Biochemist: The target is YbgC, an acyl-CoA thioester hydrolase from Planctomycetota, with this sequence: MITKYEMHIRVRYQETDAQARVHHANYITYFEVVRTEMLRELGFSYREMEESGLFLVVAEAECKYKAPAVFDDLLCVSVETTRAKGVRIENRYEVRRDDEIIATGRTLLACVDKAGKPRPIPKRLCPPE

The starting minibinder is: SPRLHLVMRQEGDRVFLTVKTRRRAAVRKIKRWARRQGFRMLRFREAGGLYTLSYVRRRRPPQ

Predicted structure:
């Protein structure tokens, strides 16, 4: 099963650096925002998972910067879950301005308990086949 | 070759959902799931062995 979500993010002035471009670190934040919104719209909450003693932690994060973005750009940010099995979730990301690719990325998430030990992802995060 | 494609797109205060599958048995499960999530159906299309289900809902508030 492939699950994809996309949303728009308007670039705010505070997200830009001294060169008037979106600071590279903000793309990781955009990935987190779109990933969180995808799970919310699927009826899942990080807060509820954490209250049950399970945590999704980022084990790997990659971003490739293709073009700059500037204040007031309307970015289309998308996430695609490519694998959600065992203790890991793999996501791919794309940031576009219209048809122009601004950045791409990948995250590997791991499900862990409070002690940091790997735990199976909750069944609610494994969509039916 | 995924068995099920679920794509959501946020537009303002709404979320549009498109689900595509070639599995007739999945159609009933998708309809039931979508209704439980509060989605309202906009379109159902069957062409060339592909089922396409389109929905809309208001965006869920943060919690």
């Amino acid at each position: 099963m492939i699950t994809k979500y996309e949303m728009h993010i308007r670039v705010r002035y505070q997200e830009t650096d001294a060169q008037a471009r979106v600071h590279h670190a903000n793309y990781i934040t955009y990935f987190e925002v779109v990933r969180t919104e995808m799970l919310r719209e699927l009826g899942f909450s990080y807060r509820e998972m954490e209250e049950s003693g399970l945590f999704l932690v980022v084990a790997e994060a990659e971003c490739k910067y293709k073009a700059p973005a500037v204040f007031d750009d309307l970015l289309c940010v998308s996430v695609e879950t490519t694998r959600a099995k065992g203790v890991r979730i793999e996501n791919r990301y794309e940031v576009r301005r219209d048809d122009e690719i601004i950045a791409t990325g990948r995250t590997l998430l791991a499900c862990v308990d409070k002690a940091g030990k790997p735990r199976p992802i909750p069944k609610r995060l494994c969509p039916p086949e | 070759s995924p068995r099920l494609h679920l794509v959501m797109r946020q537009e303002g205060d709404r979320v549009f959902l498109t689900v595509k599958t070639r599995r007739r048995a999945a159609v009933r499960k998708i309809k039931r799931w979508a209704r439980r999530q509060g989605f309202r159906m906009l379109r159902f299309r069957e062409a060339g062995g592909l089922y396409t289900l389109s929905y809309v809902r208001r965006r869920r508030p943060p919690q």

Where does it sit?

Structural biologist: Its first strand pairs with the target's N-terminal strand through backbone hydrogen bonds to target I2, K4 and E6. It also meets the target helix carrying E37, R40, E41 and L42. All structures and binding changes here are computed, with nothing measured. Residues are the binder's unless I call them the target's.

Biochemist: What does R3->K + R59->H do?

Structural biologist: It ranks lower than the start. Both are loop positions with little contact beforehand. K3 packs against target I2 and H59 hydrogen-bonds to target E41, so the contacts don't explain the drop.

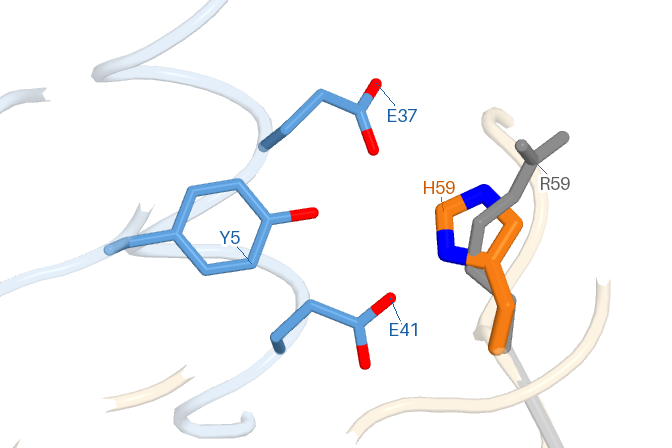
R59->H near target Y5, E37 and E41, with old side chains gray, new ones orange and target residues blue. These views use one predicted model apiece and draw its polar contacts as dashes; the text follows the consensus of the predictions, so the two can differ.

Biochemist: And Q10->R + K29->R?

Structural biologist: Predicted affinity rises, making this the current lead. In the first strand, R10 keeps glutamine's backbone pairing with target E6 and packing on target M7. Helix position 29 has no stable contact either way. Neither edit can claim the gain alone.

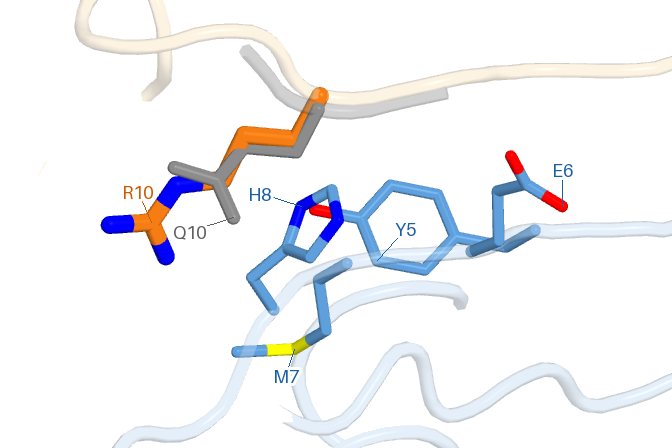
Q10->R beside target Y5, E6, M7 and H8.

Biochemist: How about R3->V + L6->Q?

Structural biologist: It scores below the current lead. V3 makes no lasting contact. Strand residue L6 pairs with the backbone of target I2 and K4, whereas Q6 merely rests against target M1. L4 loses its pairing too, suggesting a loosened strand that new salt bridges to target E37 don't offset.

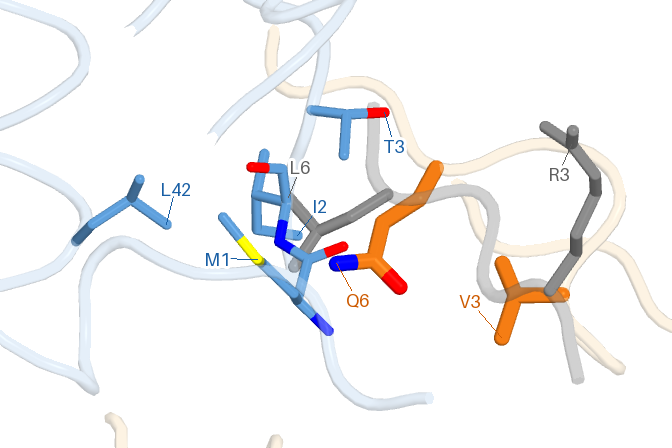
R3->V + L6->Q with target M1, I2, T3 and L42.

Biochemist: What about R57->Q?

Structural biologist: Predicted affinity falls. From the fourth strand, R57 forms a salt bridge with target E41 and hydrogen-bonds to its backbone. Glutamine still hydrogen-bonds to that residue but is uncharged, and R60 loses a bond there too. The positive charge probably matters.

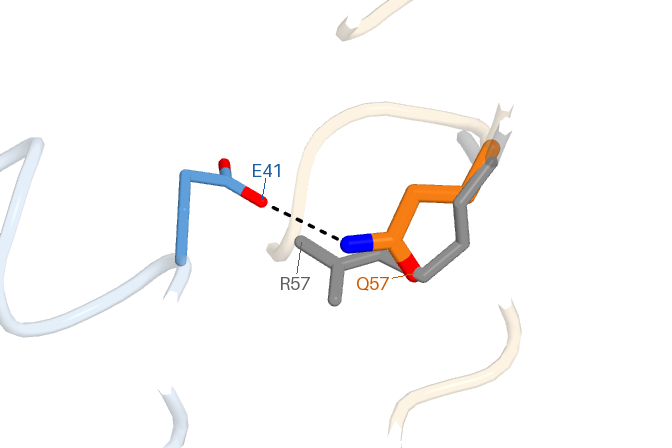
R57->Q facing target E41.

Biochemist: And L6->P?

Structural biologist: It ranks far lower. P6 keeps the pairing with target K4 and contacts target M1 and T3, but both it and L4 lose their bonds to target I2. Proline has no backbone NH to donate, which plausibly frays the strand pairing.

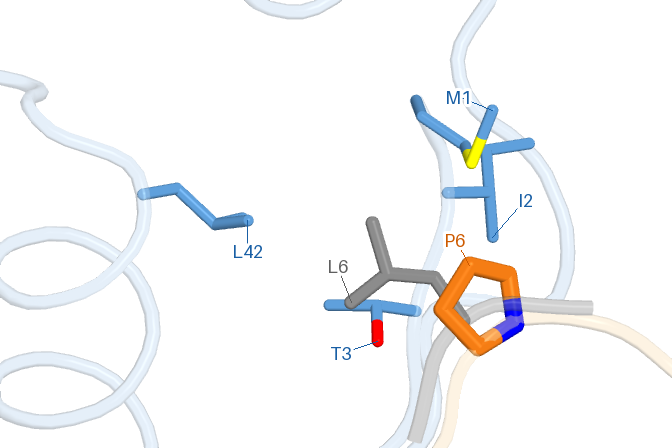
L6->P near target M1, I2, T3 and L42.

Biochemist: How does L4->W + R60->Q fare?

Structural biologist: It scores below the current lead. W4 retains leucine's strand contacts and also reaches target P128. In the loop, Q60 stays against target E41 but gives up arginine's packing and hydrogen bond with target R40. That loss may be the cost, though neither edit is isolated.

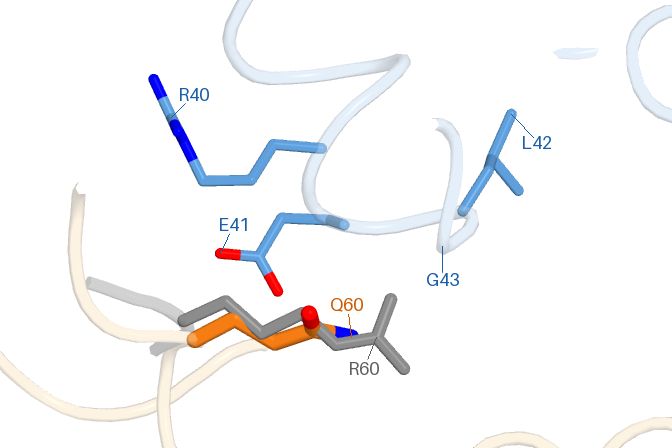
R60->Q with target R40, E41, L42 and G43.

Biochemist: What happens with L6->I + V15->A?

Structural biologist: It ranks far lower. The prediction cannot place the binder reliably, so there are no new contacts to read. Alanine may be too small to replace second-strand V15 against target E41, or isoleucine's branching may disturb the pairing strand.

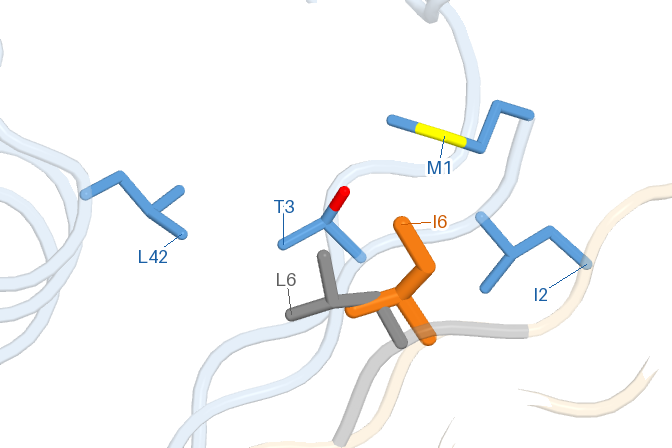
L6->I with target M1, I2, T3 and L42.

Biochemist: And Q37->E + R59->M?

Structural biologist: Predicted affinity is essentially unchanged. Helix position 37 only brushes target L42 and G43 either way, and position 59 stays peripheral. R10 gains a salt bridge to target E37 without evident benefit.

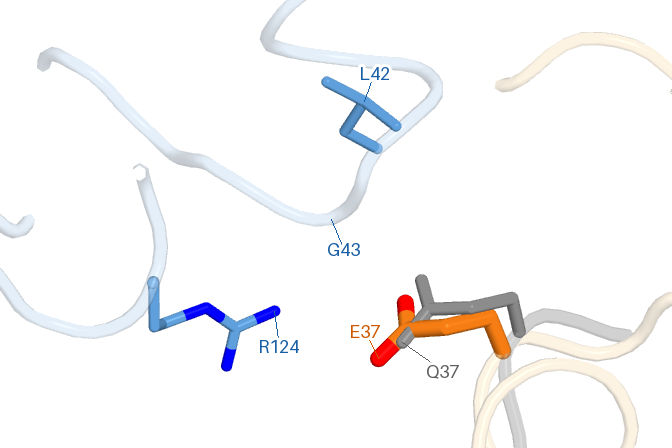
Q37->E near target L42, G43 and R124.

Biochemist: What of L6->M + R10->K?

Structural biologist: Predicted affinity falls sharply. K10 keeps arginine's contacts, but M6 pairs only with target K4, and H5 also lets go of target I2. That points toward position 6, without clearing the lysine.

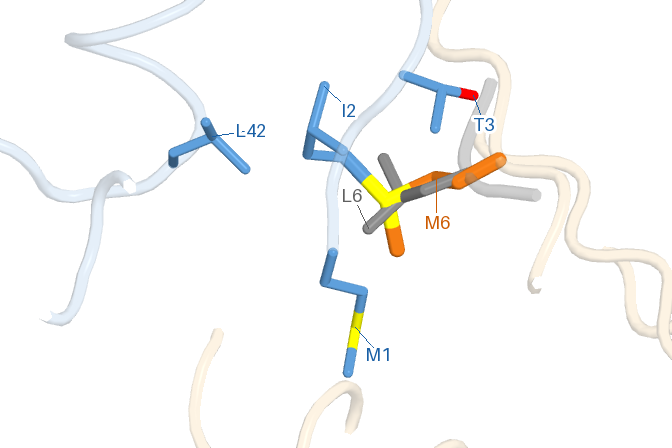
L6->M beside target M1, I2, T3 and L42.

Biochemist: And R59->K + P62->R?

Structural biologist: It ranks level with the current lead, which stays. K59, like arginine, only grazes target E41. Where proline skims target R40, R62 packs against it and forms a salt bridge with target E37. Such pairs on an exposed tail may be worth little, since water competes for the charges.

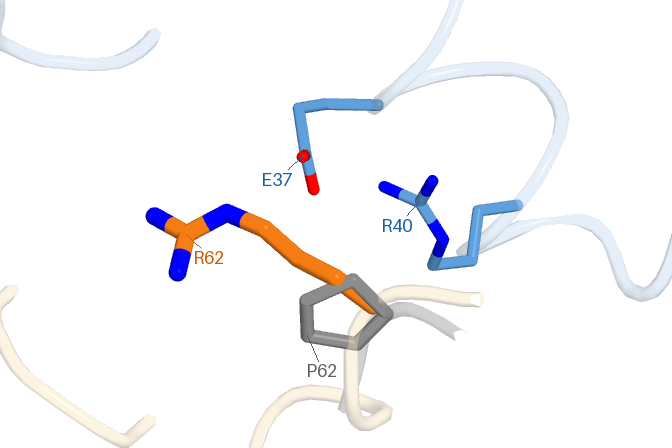
P62->R with target E37 and R40.

Biochemist: What does V7->A do?

Structural biologist: It scores above the current lead and replaces it. Valine packs against target K4, while alanine hardly reaches it, so the smaller side chain may let the strands settle together. The salt bridge from R10 to target E37 appears, but it also does in variants that gain nothing.

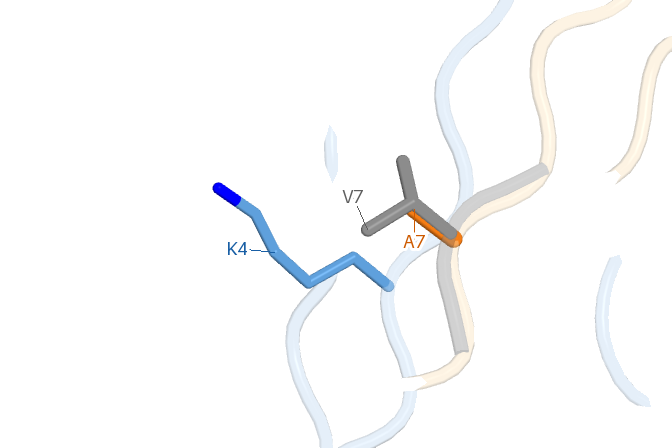
V7->A opposite target K4.

Biochemist: How about H5->I + R60->Y?

Structural biologist: Predicted affinity rises, and both edits carry forward. Strand residue I5 touches target I2 less than histidine does. Y60 gives up arginine's side-chain bonds to the target backbone but lies across target E37, R40 and E41, hydrogen-bonding to the first. An aromatic ring can suit those side chains' aliphatic stems. R10 trades its salt bridge for packing on target Y5, and P61 meets target E41. The credit can't be divided.

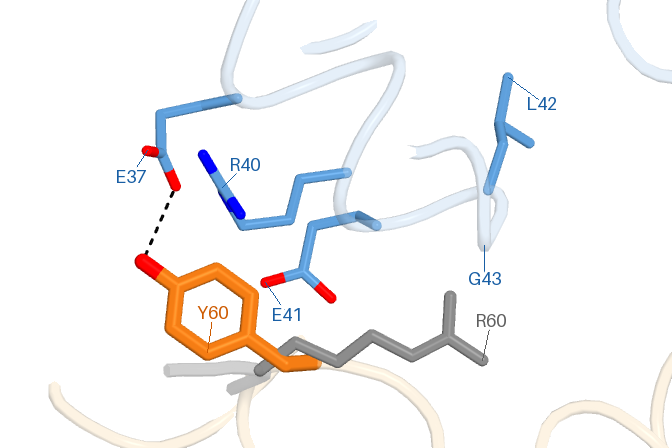
R60->Y with target E37, R40, E41, L42 and G43.

Biochemist: And F39->W + Y60->R?

Structural biologist: It scores about the same, so the current lead stands. Loop residue W39 just reaches target E41, where phenylalanine has no regular contact. R60 loses target E37 but regains the bond to target R40's backbone. Either arginine serves about as well as tyrosine, or W39 compensates.

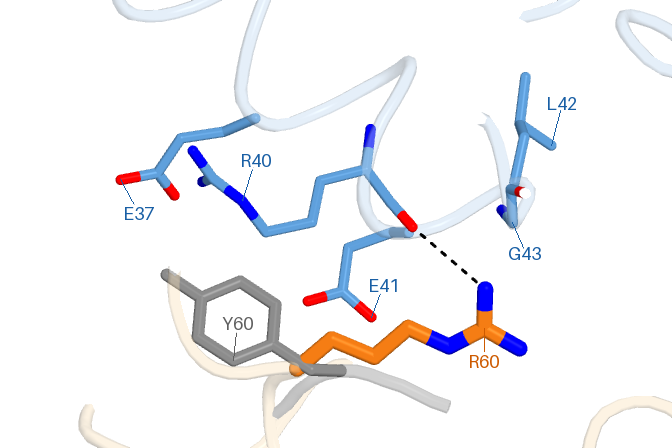
Y60->R with target E37, R40, E41, L42 and G43.

Biochemist: What about R10->Q?

Structural biologist: It ranks lower. Glutamine keeps the backbone pairing and target M7 contact, but swaps packing on target Y5 for a hydrogen bond. Y60 also loses target E37, and P61 loses target E41. The longer arginine seems to support this cluster.

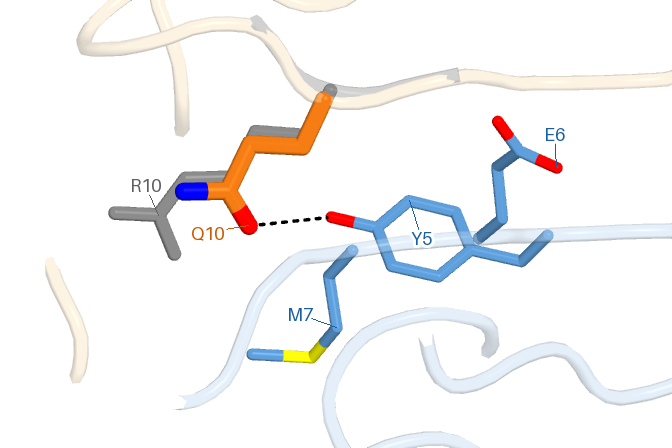
R10->Q beside target Y5, E6 and M7.

Biochemist: And R59->Y?

Structural biologist: Predicted affinity falls. Arginine only skirts target E37 and E41, whereas tyrosine packs on both and hydrogen-bonds to the former. Meanwhile Y60 loses its bond to target E37, and R10 comes off target Y5 and M7. The new ring appears to displace more useful contacts.

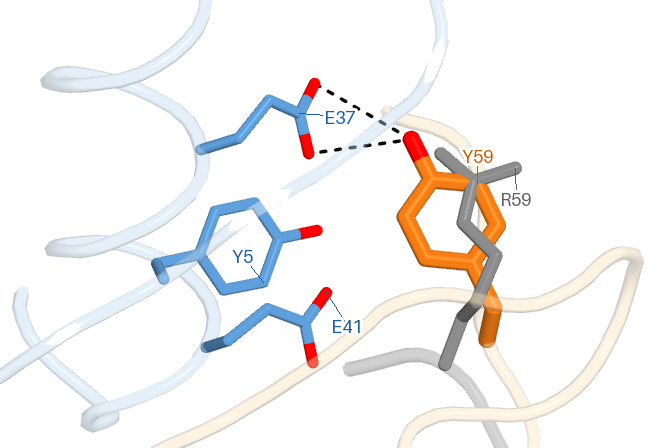
R59->Y near target Y5, E37 and E41.

Biochemist: How does V15->K + R57->H do?

Structural biologist: It scores far below the current lead, and its placement is too uncertain to interpret. Both original residues contact target E41. Lysine may fit poorly in valine's space, and the shorter, mostly neutral histidine is unlikely to replace the salt bridge.

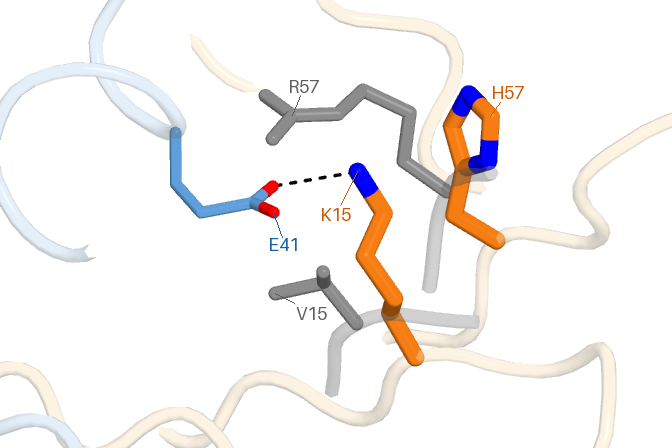
V15->K + R57->H with target E41.

Biochemist: And R3->F + L6->Q?

Structural biologist: It ranks much lower. F3 loses arginine's faint contact with target E129, and P2 leaves target I2. Q6 keeps the backbone pairing but lacks the packing leucine now makes on target M1 and L42. A polar amide probably suits that hydrophobic patch poorly.

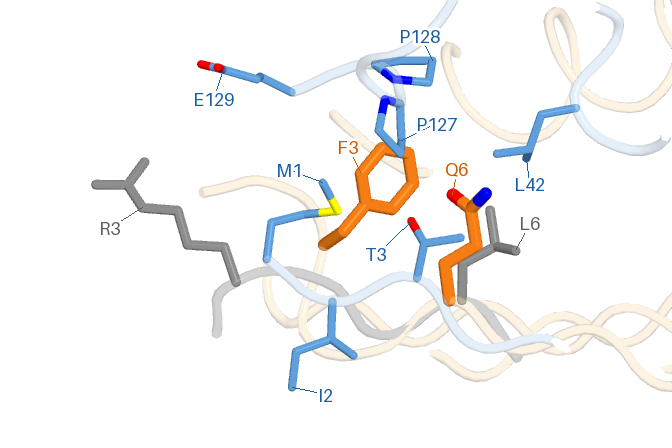
R3->F + L6->Q with target M1, I2, T3, L42, P127, P128 and E129.

Biochemist: What about W33->A + Y60->W?

Structural biologist: Predicted affinity falls steeply. From the helix, W33 covers target L42 and P128, which alanine cannot reach. W60 keeps only a backbone hydrogen bond to target E41, losing tyrosine's packing. Either loss could contribute.

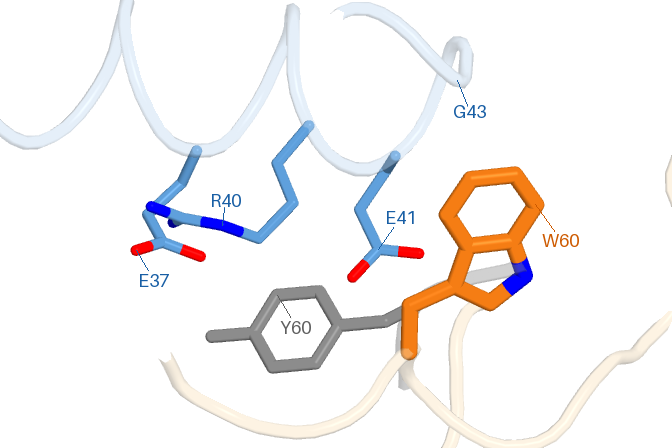
Y60->W near target E37, R40, E41 and G43.

Biochemist: Which design is best overall, and what does this target want?

Structural biologist: The best carries H5->I + V7->A + Q10->R + K29->R + R60->Y and ranks far higher than the start, with a confidently predicted interface. In that model, R23 and R29 also form salt bridges with target E129. Its sequence is: SPRLILAMRREGDRVFLTVKTRRRAAVRRIKRWARRQGFRMLRFREAGGLYTLSYVRRRYPPQ

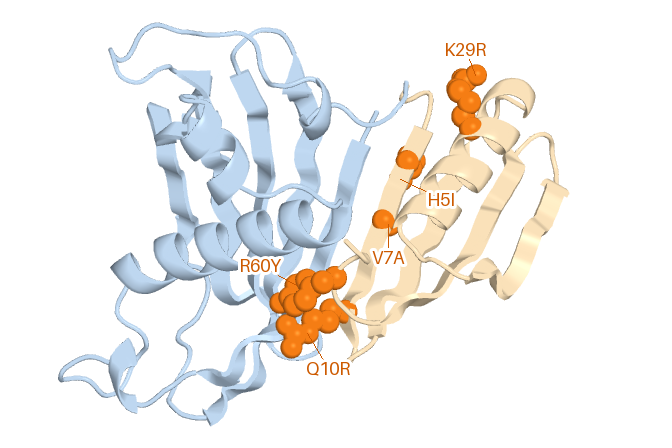
The final complex, with the target pale blue, the binder pale orange and side chains that differ from the start as orange spheres.

Structural biologist: The predictions favor an intact first strand, with L4, L6, M8 and R10 pairing along target I2, K4 and E6. They favor leucine at 6, a small residue at 7, and arginine over glutamine at 10. Hydrophobic L6, M8 and W33 surround target L42, while target E41 appears to want compact V15 and positively charged R57. Tyrosine or arginine at 60 covers the target helix.

They argue against proline at 6 and tyrosine at 59. Every variant replacing L6, V15, W33 or R57 ranks lower, though most carry a second edit. Extra peripheral contacts bring no dependable predicted gain, especially when they displace existing ones.